# Mutational analysis of a minibinder against a Flavobacteriaceae alpha/beta fold hydrolase

The target is an alpha/beta fold hydrolase from Flavobacteriaceae.

Target sequence: MNILYLHGLMSSHQTPKVSWLKDNGHHVYHPALNYKVEGSTIFSQLSSLLEKHDVALIIGSSMGGHLAYHLGNKFGIPTLLFNPSLAPNQVEKPEVDRITNTTILHTVVLGEKDDIVIPTQTIDYLNKANANYKHTFEENGHRTPIELLKKHFELIVS

Starting binder sequence: MILEIAKYVLENSIDDSDDRLRLYIFLLENKDKIKSKEIKEVIKQIKDKMKEKGYYGYELFDDFLN

Structure prediction before any mutation:
Amino acid sequence: MNILYLHGLMSSHQTPKVSWLKDNGHHVYHPALNYKVEGSTIFSQLSSLLEKHDVALIIGSSMGGHLAYHLGNKFGIPTLLFNPSLAPNQVEKPEVDRITNTTILHTVVLGEKDDIVIPTQTIDYLNKANANYKHTFEENGHRTPIELLKKHFELIVS
Amino acid sequence: MILEIAKYVLENSIDDSDDRLRLYIFLLENKDKIKSKEIKEVIKQIKDKMKEKGYYGYELFDDFLN
């Protein structure tokens, strides 16, 4: 499976999560994202990547989840989102094309203890957007353990 | 209060990406109160330590150093 993996604001594009996906036979596009320097152009660069490559799933965490959500809507690609930063807050988000899409599936994994991206605000955002989504609460905070990536990825591909 | 929180992160939790993100958000909420050279020096030390350690997001702290 061809996968686009999008890291968060203060996390790395080189992570055991990406290594695990590759070790399980998947091809993973995992660009380094500089949200401060490239925030106005990140979305268009990722759009160009998706025009050139046949990506079947977009995985995103936190601010990478914001990008994944809007890319998924634009290109009709299903997503796997961990604590996605969707609702407005004080942190400036990279500019995105805000395409309405009510048909592609967003699989959303929310940490119950997340005090940075509040789970109920994420649900409210998705409902107001009329998104096609399903969500699961897990016991983590903002950082998502690799075991939750393994669990929820395997549920998608099974 | 800003100085104490920033020093705590620098000294105790610089390796915790969630605490770095919590600090960044706290500094955004209080941006207009970040005036003293002492506070800015601690923020610069946080940025420099993150860069030294290869942690992403250190450039975000430039918002407070002007």

All structures here are computed rather than measured, as is every verdict on whether a mutation strengthens, weakens or maintains binding.

## Charged and polar positions on helices 2 and 4

The first round, Arg22Lys in helix 2 of the binder, is predicted to be damaging. Arg22 forms a salt bridge with the target's Asp115 and rests against the adjacent Ile116. Lysine retains both interactions, so the contacts do not explain the loss, although arginine's broad guanidinium group may engage the carboxylate better than an amine does. The starting sequence remains the working design, the best so far and the basis for the next mutation.

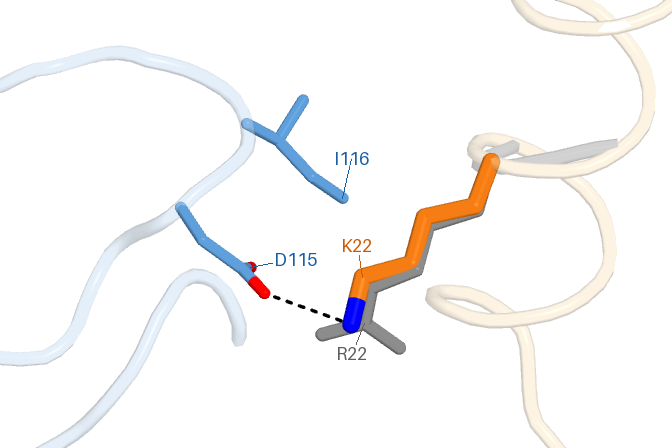
Arg22Lys beside Asp115 and Ile116, with the old side chain in gray, the new one in orange and the target's residues in blue. Each close-up shows one of several predicted models, with close polar atoms joined by dashes; only those that persist from model to model count as bonds in the text.

Glu59Lys, in helix 4, is predicted to be severely damaging and is discarded. The glutamate hydrogen-bonds to target Asn34 and lies against target Lys36, whereas lysine keeps only the latter contact. The mutation thus removes a hydrogen bond and places one positive side chain beside another, and either effect could contribute.

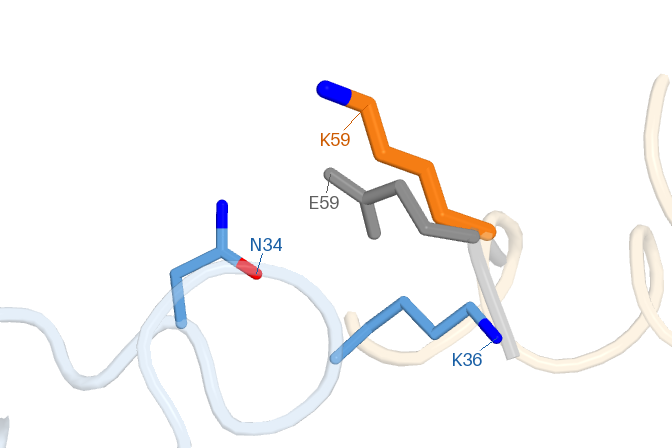
Glu59Lys with the target's Asn34 and Lys36.

A charge reversal in helix 2, Asp18Lys, is also predicted to be damaging. Aspartate touches the target's Ile116 and His142 and hydrogen-bonds to the backbone of its Arg143. Lysine finds no lasting partner, plausibly because it cannot accept that bond and is repelled by the arginine. Binder Ser17 and Leu60 gain contact with target Met10, while binder Tyr24 loses target Val91. The mutation is not kept.

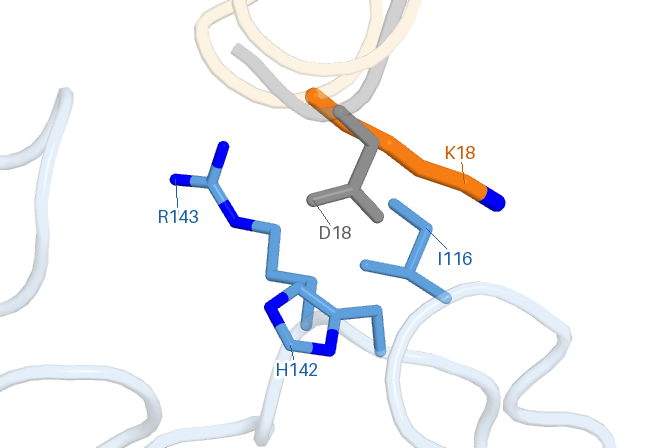
Asp18Lys near Ile116, His142 and Arg143 of the target.

Glu59Asp is predicted to be tolerated, with essentially no change, and the working design keeps its glutamate. The shorter acid still touches target Lys36 but loses the hydrogen bond to target Asn34, and binder Arg20 loses its bond to the backbone of target Met10. Since the Asn34 bond appears dispensable, positive charge becomes the likelier reason for the large penalty of Glu59Lys.

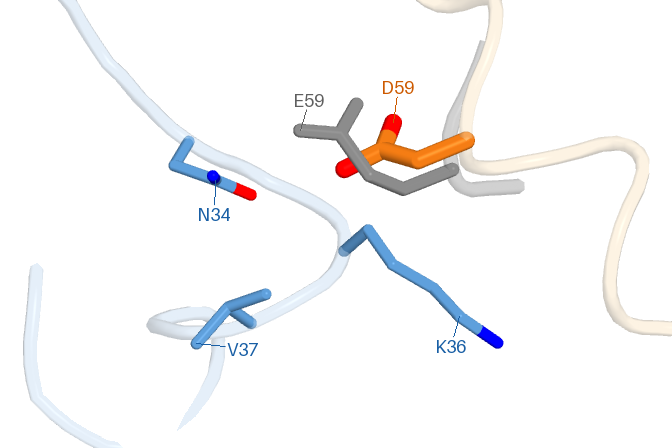
Glu59Asp with target residues Asn34, Lys36 and Val37.

Asp18Glu is predicted to be advantageous and enters the working design. Longer by one methylene group, glutamate preserves the hydrogen bond to the backbone of target Arg143 but no longer touches the target's Ile116 and His142. Elsewhere, binder Ser17, Leu21 and Glu59 gain contact with target Met10, Leu9 and Val37, respectively, while binder Tyr24 and Tyr56 part from target Val91 and Ser11. The extra reach may let the binder settle differently, but no single contact accounts for the gain.

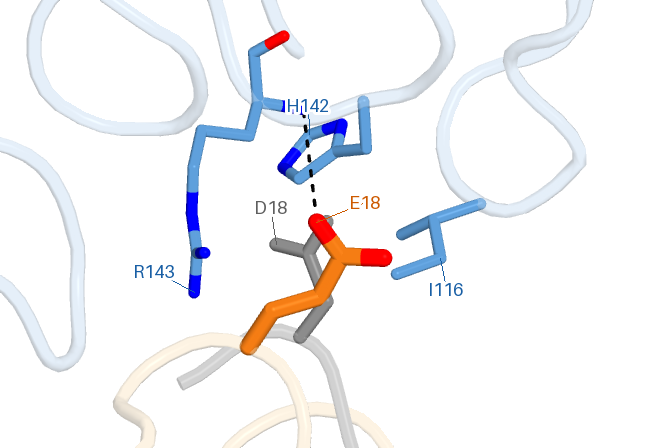
Asp18Glu alongside the target's Ile116, His142 and Arg143.

Further along helix 2, Glu29Thr is predicted to be neutral and is not adopted. In the current working design Glu29 only grazes target Gln90, whereas threonine hydrogen-bonds to it. The new bond brings no evident benefit, perhaps because these polar groups could bond equally well to water.

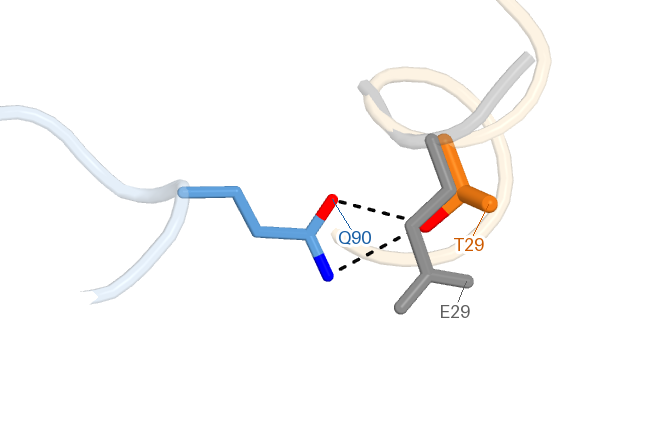
Glu29Thr next to target Gln90.

## The binder loop and helix 4 opposite target Leu9 and Tyr35

Gly57Asn, in the loop preceding helix 4, is predicted to be advantageous and is carried forward. Glycine, lacking a side chain, makes only glancing contact with the target's Leu9 and Met10. Asparagine hydrogen-bonds to the target backbone at Leu9, Leu33 and Tyr35 and fits against its Asn34 and Tyr35, although binder Leu60 loses contact with target Met10. An amide can both donate and accept hydrogen bonds, which probably suits it to the available backbone groups of these target loops.

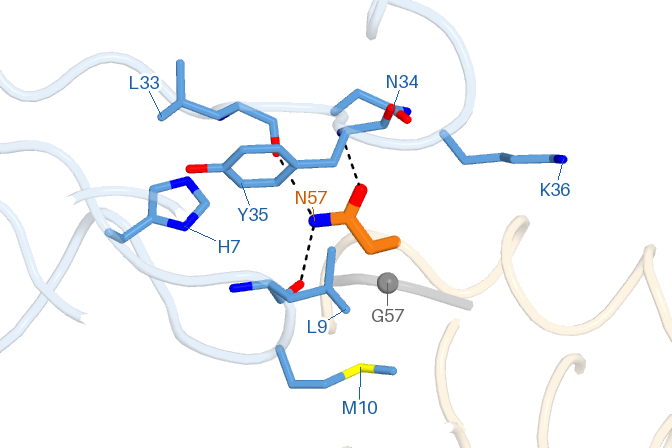
Gly57Asn among target residues including Leu9, Met10, Leu33, Asn34 and Tyr35.

In the next round, Leu60Asp is predicted to be severely damaging and is rejected. Leucine, on helix 4, touches the target's Leu9 and Lys36, while aspartate retains only Lys36 and forms no salt bridge with it. The likely cost is the loss of hydrophobic contact with Leu9, compounded by placing a carboxylate in partly nonpolar surroundings.

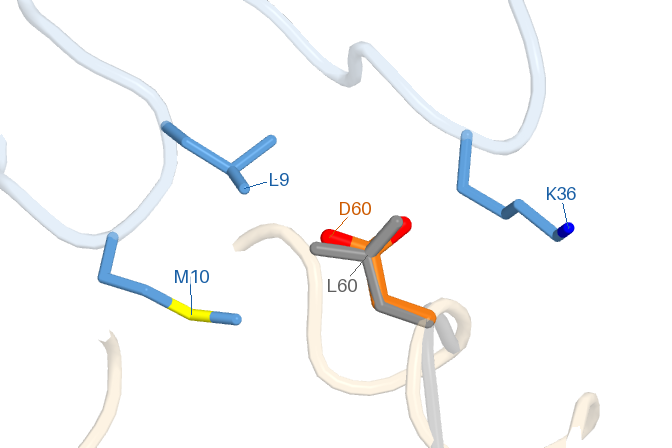
Leu60Asp with the target's Leu9, Met10 and Lys36.

Leu60Phe, by contrast, is predicted to be tolerated, though without a gain that would displace leucine. The ring preserves contact with target Leu9 and Lys36 and extends to Met10 and Tyr35. Binder Ser17 now touches target Ser11, and binder Asn57 bonds to the backbone of target Lys36. Against this, binder Arg20 stops leaning on Met10 and binder Glu59 loses its bond to target Asn34. The site seems to accommodate a larger hydrophobic group, with gains and losses roughly cancelling.

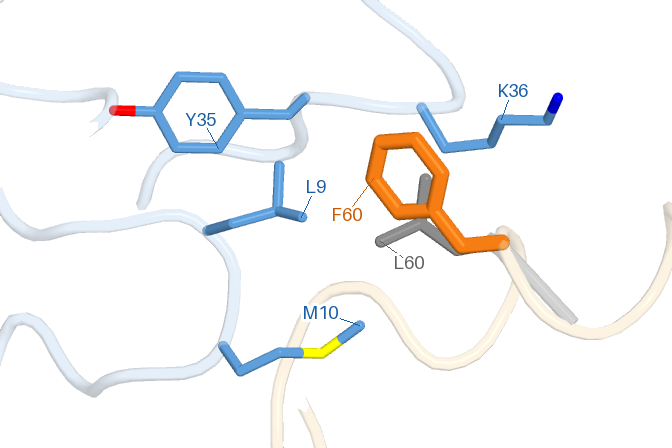
Leu60Phe beside Leu9, Met10, Tyr35 and Lys36 of the target.

The closely related Leu60Tyr is predicted to be damaging, so leucine again stays. Tyrosine keeps leucine's partners and adds target Tyr35, but does not contact target Met10 as phenylalanine does. Binder Tyr24 also loses target Leu9, and binder Ile25 shifts from target Val91 to Ile116. Because phenylalanine is accepted, the hydroxyl is a likelier cause than the ring, whether through its polarity or its added length.

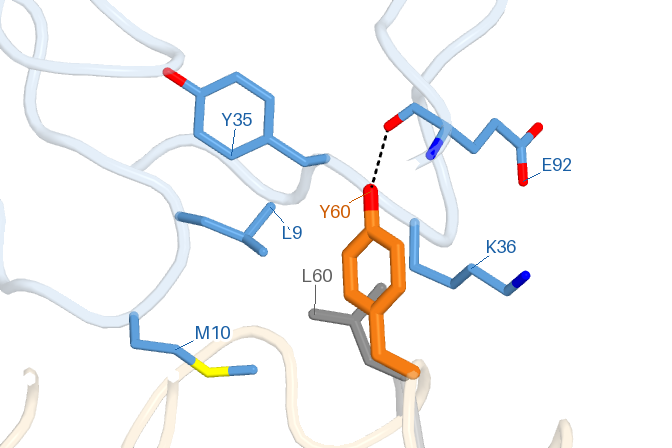
Leu60Tyr with target residues Leu9, Met10, Tyr35, Lys36 and Glu92.

## Helix 2 opposite target Arg143 and Asp115

Glu18Val is predicted to be tolerated, leaving the working design unchanged. Valine replaces glutamate's hydrogen bond to the backbone of target Arg143 with simple packing against that residue. Neither the bond nor a negative charge therefore appears essential, which cautions against attributing the earlier advantage of glutamate over aspartate to reach alone.

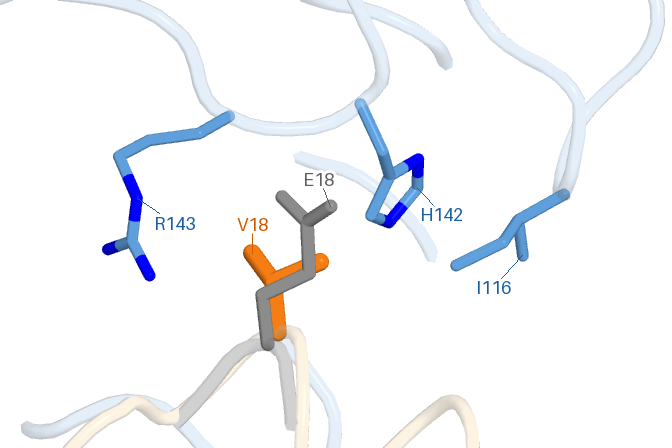
Glu18Val near the target's Ile116, His142 and Arg143.

For Arg22Met the predicted effect is damaging, and arginine is retained. Methionine maintains contact with target Ile116, which binder Ile25 now also touches, but it cannot form the salt bridge to target Asp115. Taken with Arg22Lys, this suggests that neither a long nonpolar chain nor just any positive group can stand in for arginine.

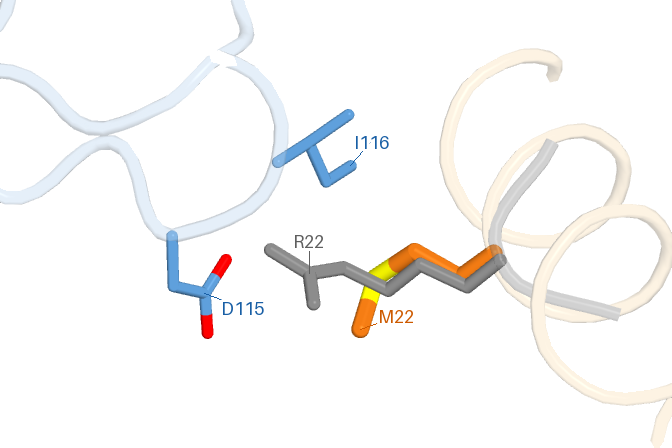
Arg22Met with target Asp115 and Ile116.

## The binder loop near target Ala32 and the contact face of helix 2

The loop mutation Tyr56Arg is predicted to be neutral and is set aside. At this stage tyrosine hydrogen-bonds to target His13 and lies against both that residue and target Ala32. Arginine keeps only Ala32, while binder Glu29 gains contact with target Gln90 and binder Asn57 loses target Asn34. The interaction with His13 apparently contributes little on balance.

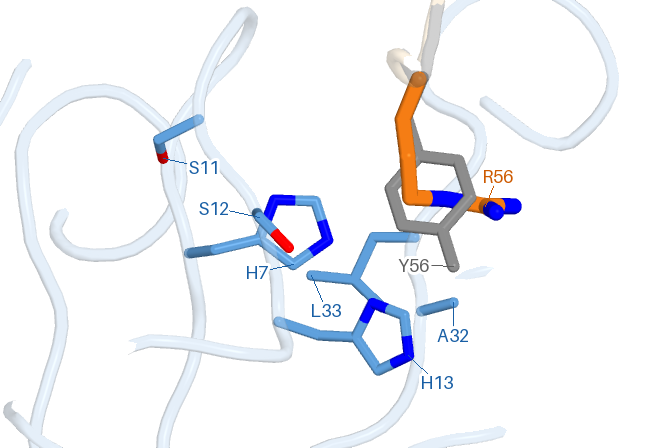
Tyr56Arg among target residues including His7, His13 and Ala32.

At the same position, Tyr56Leu is predicted to be advantageous and joins the working design. Leucine also gives up target His13, but it touches the target's His7 as well as Ala32. Binder Leu60 regains target Met10, and binder Asn57 again loses target Asn34. A compact, branched hydrophobic side chain may fit this surface better than tyrosine or arginine and allow the neighbouring helix to sit more favorably.

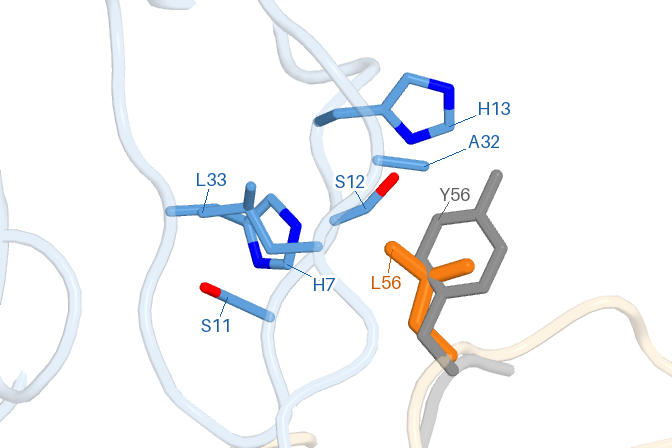
Tyr56Leu with the target's His7, Ser11, Ser12, His13, Ala32 and Leu33.

Ile25Met, in helix 2, is predicted to be tolerated but offers no improvement and is not kept. Isoleucine touches target Val91, and the more flexible methionine spans both Val91 and target Ile116. Binder Tyr24 also reaches Val91, while binder Glu29 loses a hydrogen bond to target Gln90 that is present in this working design. That loss may offset the broader packing.

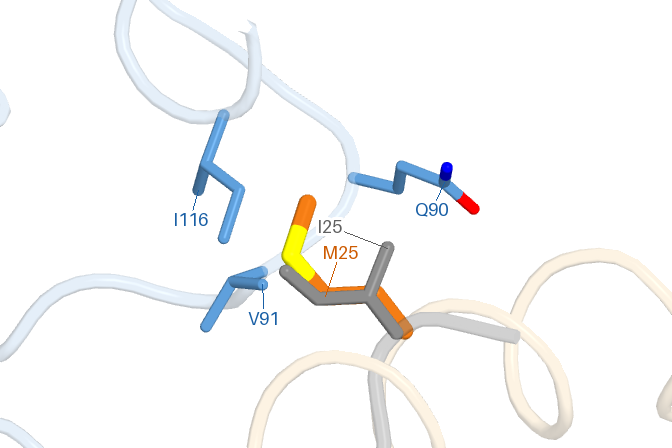
Ile25Met beside target Gln90, Val91 and Ile116.

Returning an aromatic ring to the loop with Leu56Phe is predicted to be damaging, so leucine remains. Phenylalanine keeps target Ala32 but exchanges target His7 for His13. Binder Asn57 recovers target Asn34, and binder Leu60 loses target Met10. This largely restores the pattern seen with tyrosine, supporting the inference that leucine's shape matters more than hydrophobicity alone.

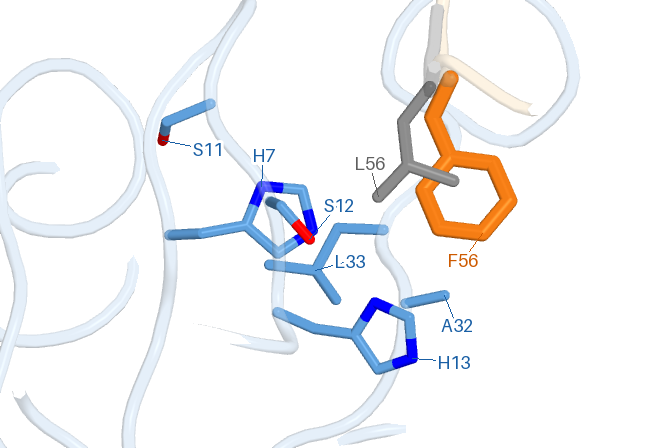
Leu56Phe near target residues including His7, His13 and Ala32.

Glu18Arg is likewise predicted to be damaging and is discarded. In the working design as now modelled, Glu18 lies against target Arg143, bonds to its backbone and forms a salt bridge with its side chain. Arginine still touches that residue but loses both polar interactions and brings like charges together. The salt bridge from binder Asp16 to Arg143 also disappears, while binder Leu56 gains target His13. As with lysine at position 18, repulsion is a plausible cause.

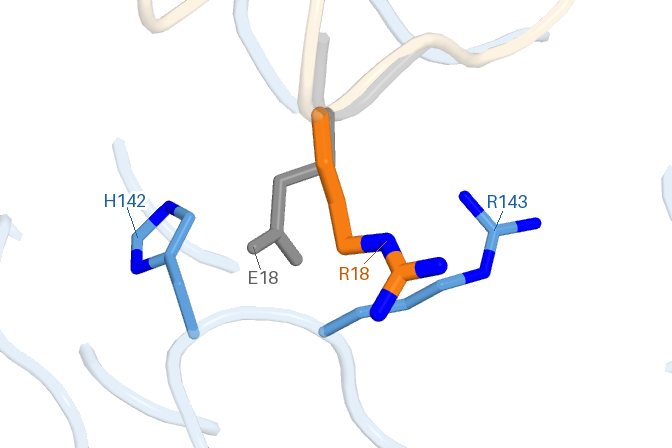
Glu18Arg with the target's His142 and Arg143.

Ile25Leu is predicted to be tolerated, with too little difference to replace isoleucine. Leucine contacts target Ile116 instead of Val91, binder Tyr24 picks up Val91, and binder Glu29 loses its hydrogen bond to target Gln90. Together with Ile25Met, this suggests that different aliphatic side chains can cover this hydrophobic patch about equally well.

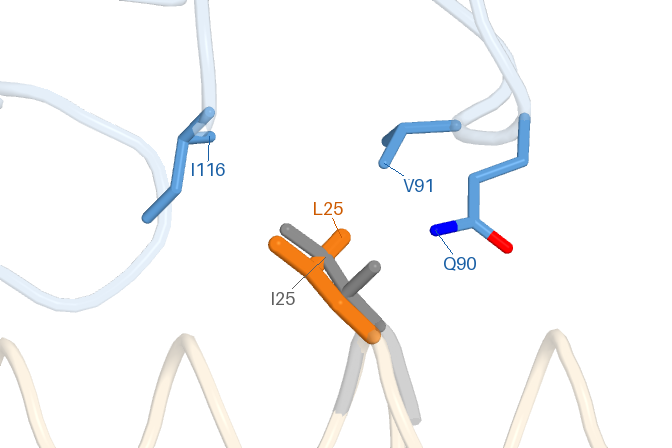
Ile25Leu alongside Gln90, Val91 and Ile116 of the target.

## The interface as a whole

The best design overall carries Asp18Glu/Tyr56Leu/Gly57Asn. It is predicted to be a large improvement on the starting binder, and its interface is modelled with confidence.

Final binder sequence: MILEIAKYVLENSIDDSEDRLRLYIFLLENKDKIKSKEIKEVIKQIKDKMKEKGYLNYELFDDFLN

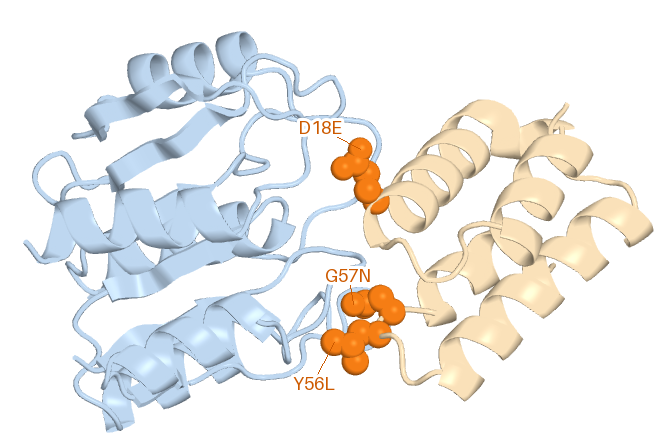
The whole final complex, with the target in pale blue, the binder in pale orange and the side chains that differ from the start as orange spheres.

The predictions favor a binder that covers the target's Leu9 and Met10 with largely hydrophobic side chains, here Leu21, Tyr24, Leu60 and Phe61. Of these, only position 60 is tested by mutation, and it accepts leucine or phenylalanine. In the adjoining binder loop, the preferred residues are an asparagine at 57, which hydrogen-bonds to the target backbone, and a leucine at 56, which meets the target's His7 and Ala32. Binder position 25, facing target Val91 and Ile116, takes isoleucine, leucine or methionine, and position 29 takes glutamate or threonine near target Gln90.

Around this hydrophobic centre, the predictions favor arginine at binder position 22 opposite target Asp115, either acid at 59 beside target Lys36, and glutamate or valine at 18 beside target Arg143. They weigh most heavily against lysine at binder position 59 and aspartate at 60, and also against positive charge at 18, lysine or methionine at 22, tyrosine at 60 and aromatic rings in place of leucine at 56. Additional contacts alone do not reliably improve predicted binding, which appears to depend more on matching each side chain's shape and charge to the target loop it faces.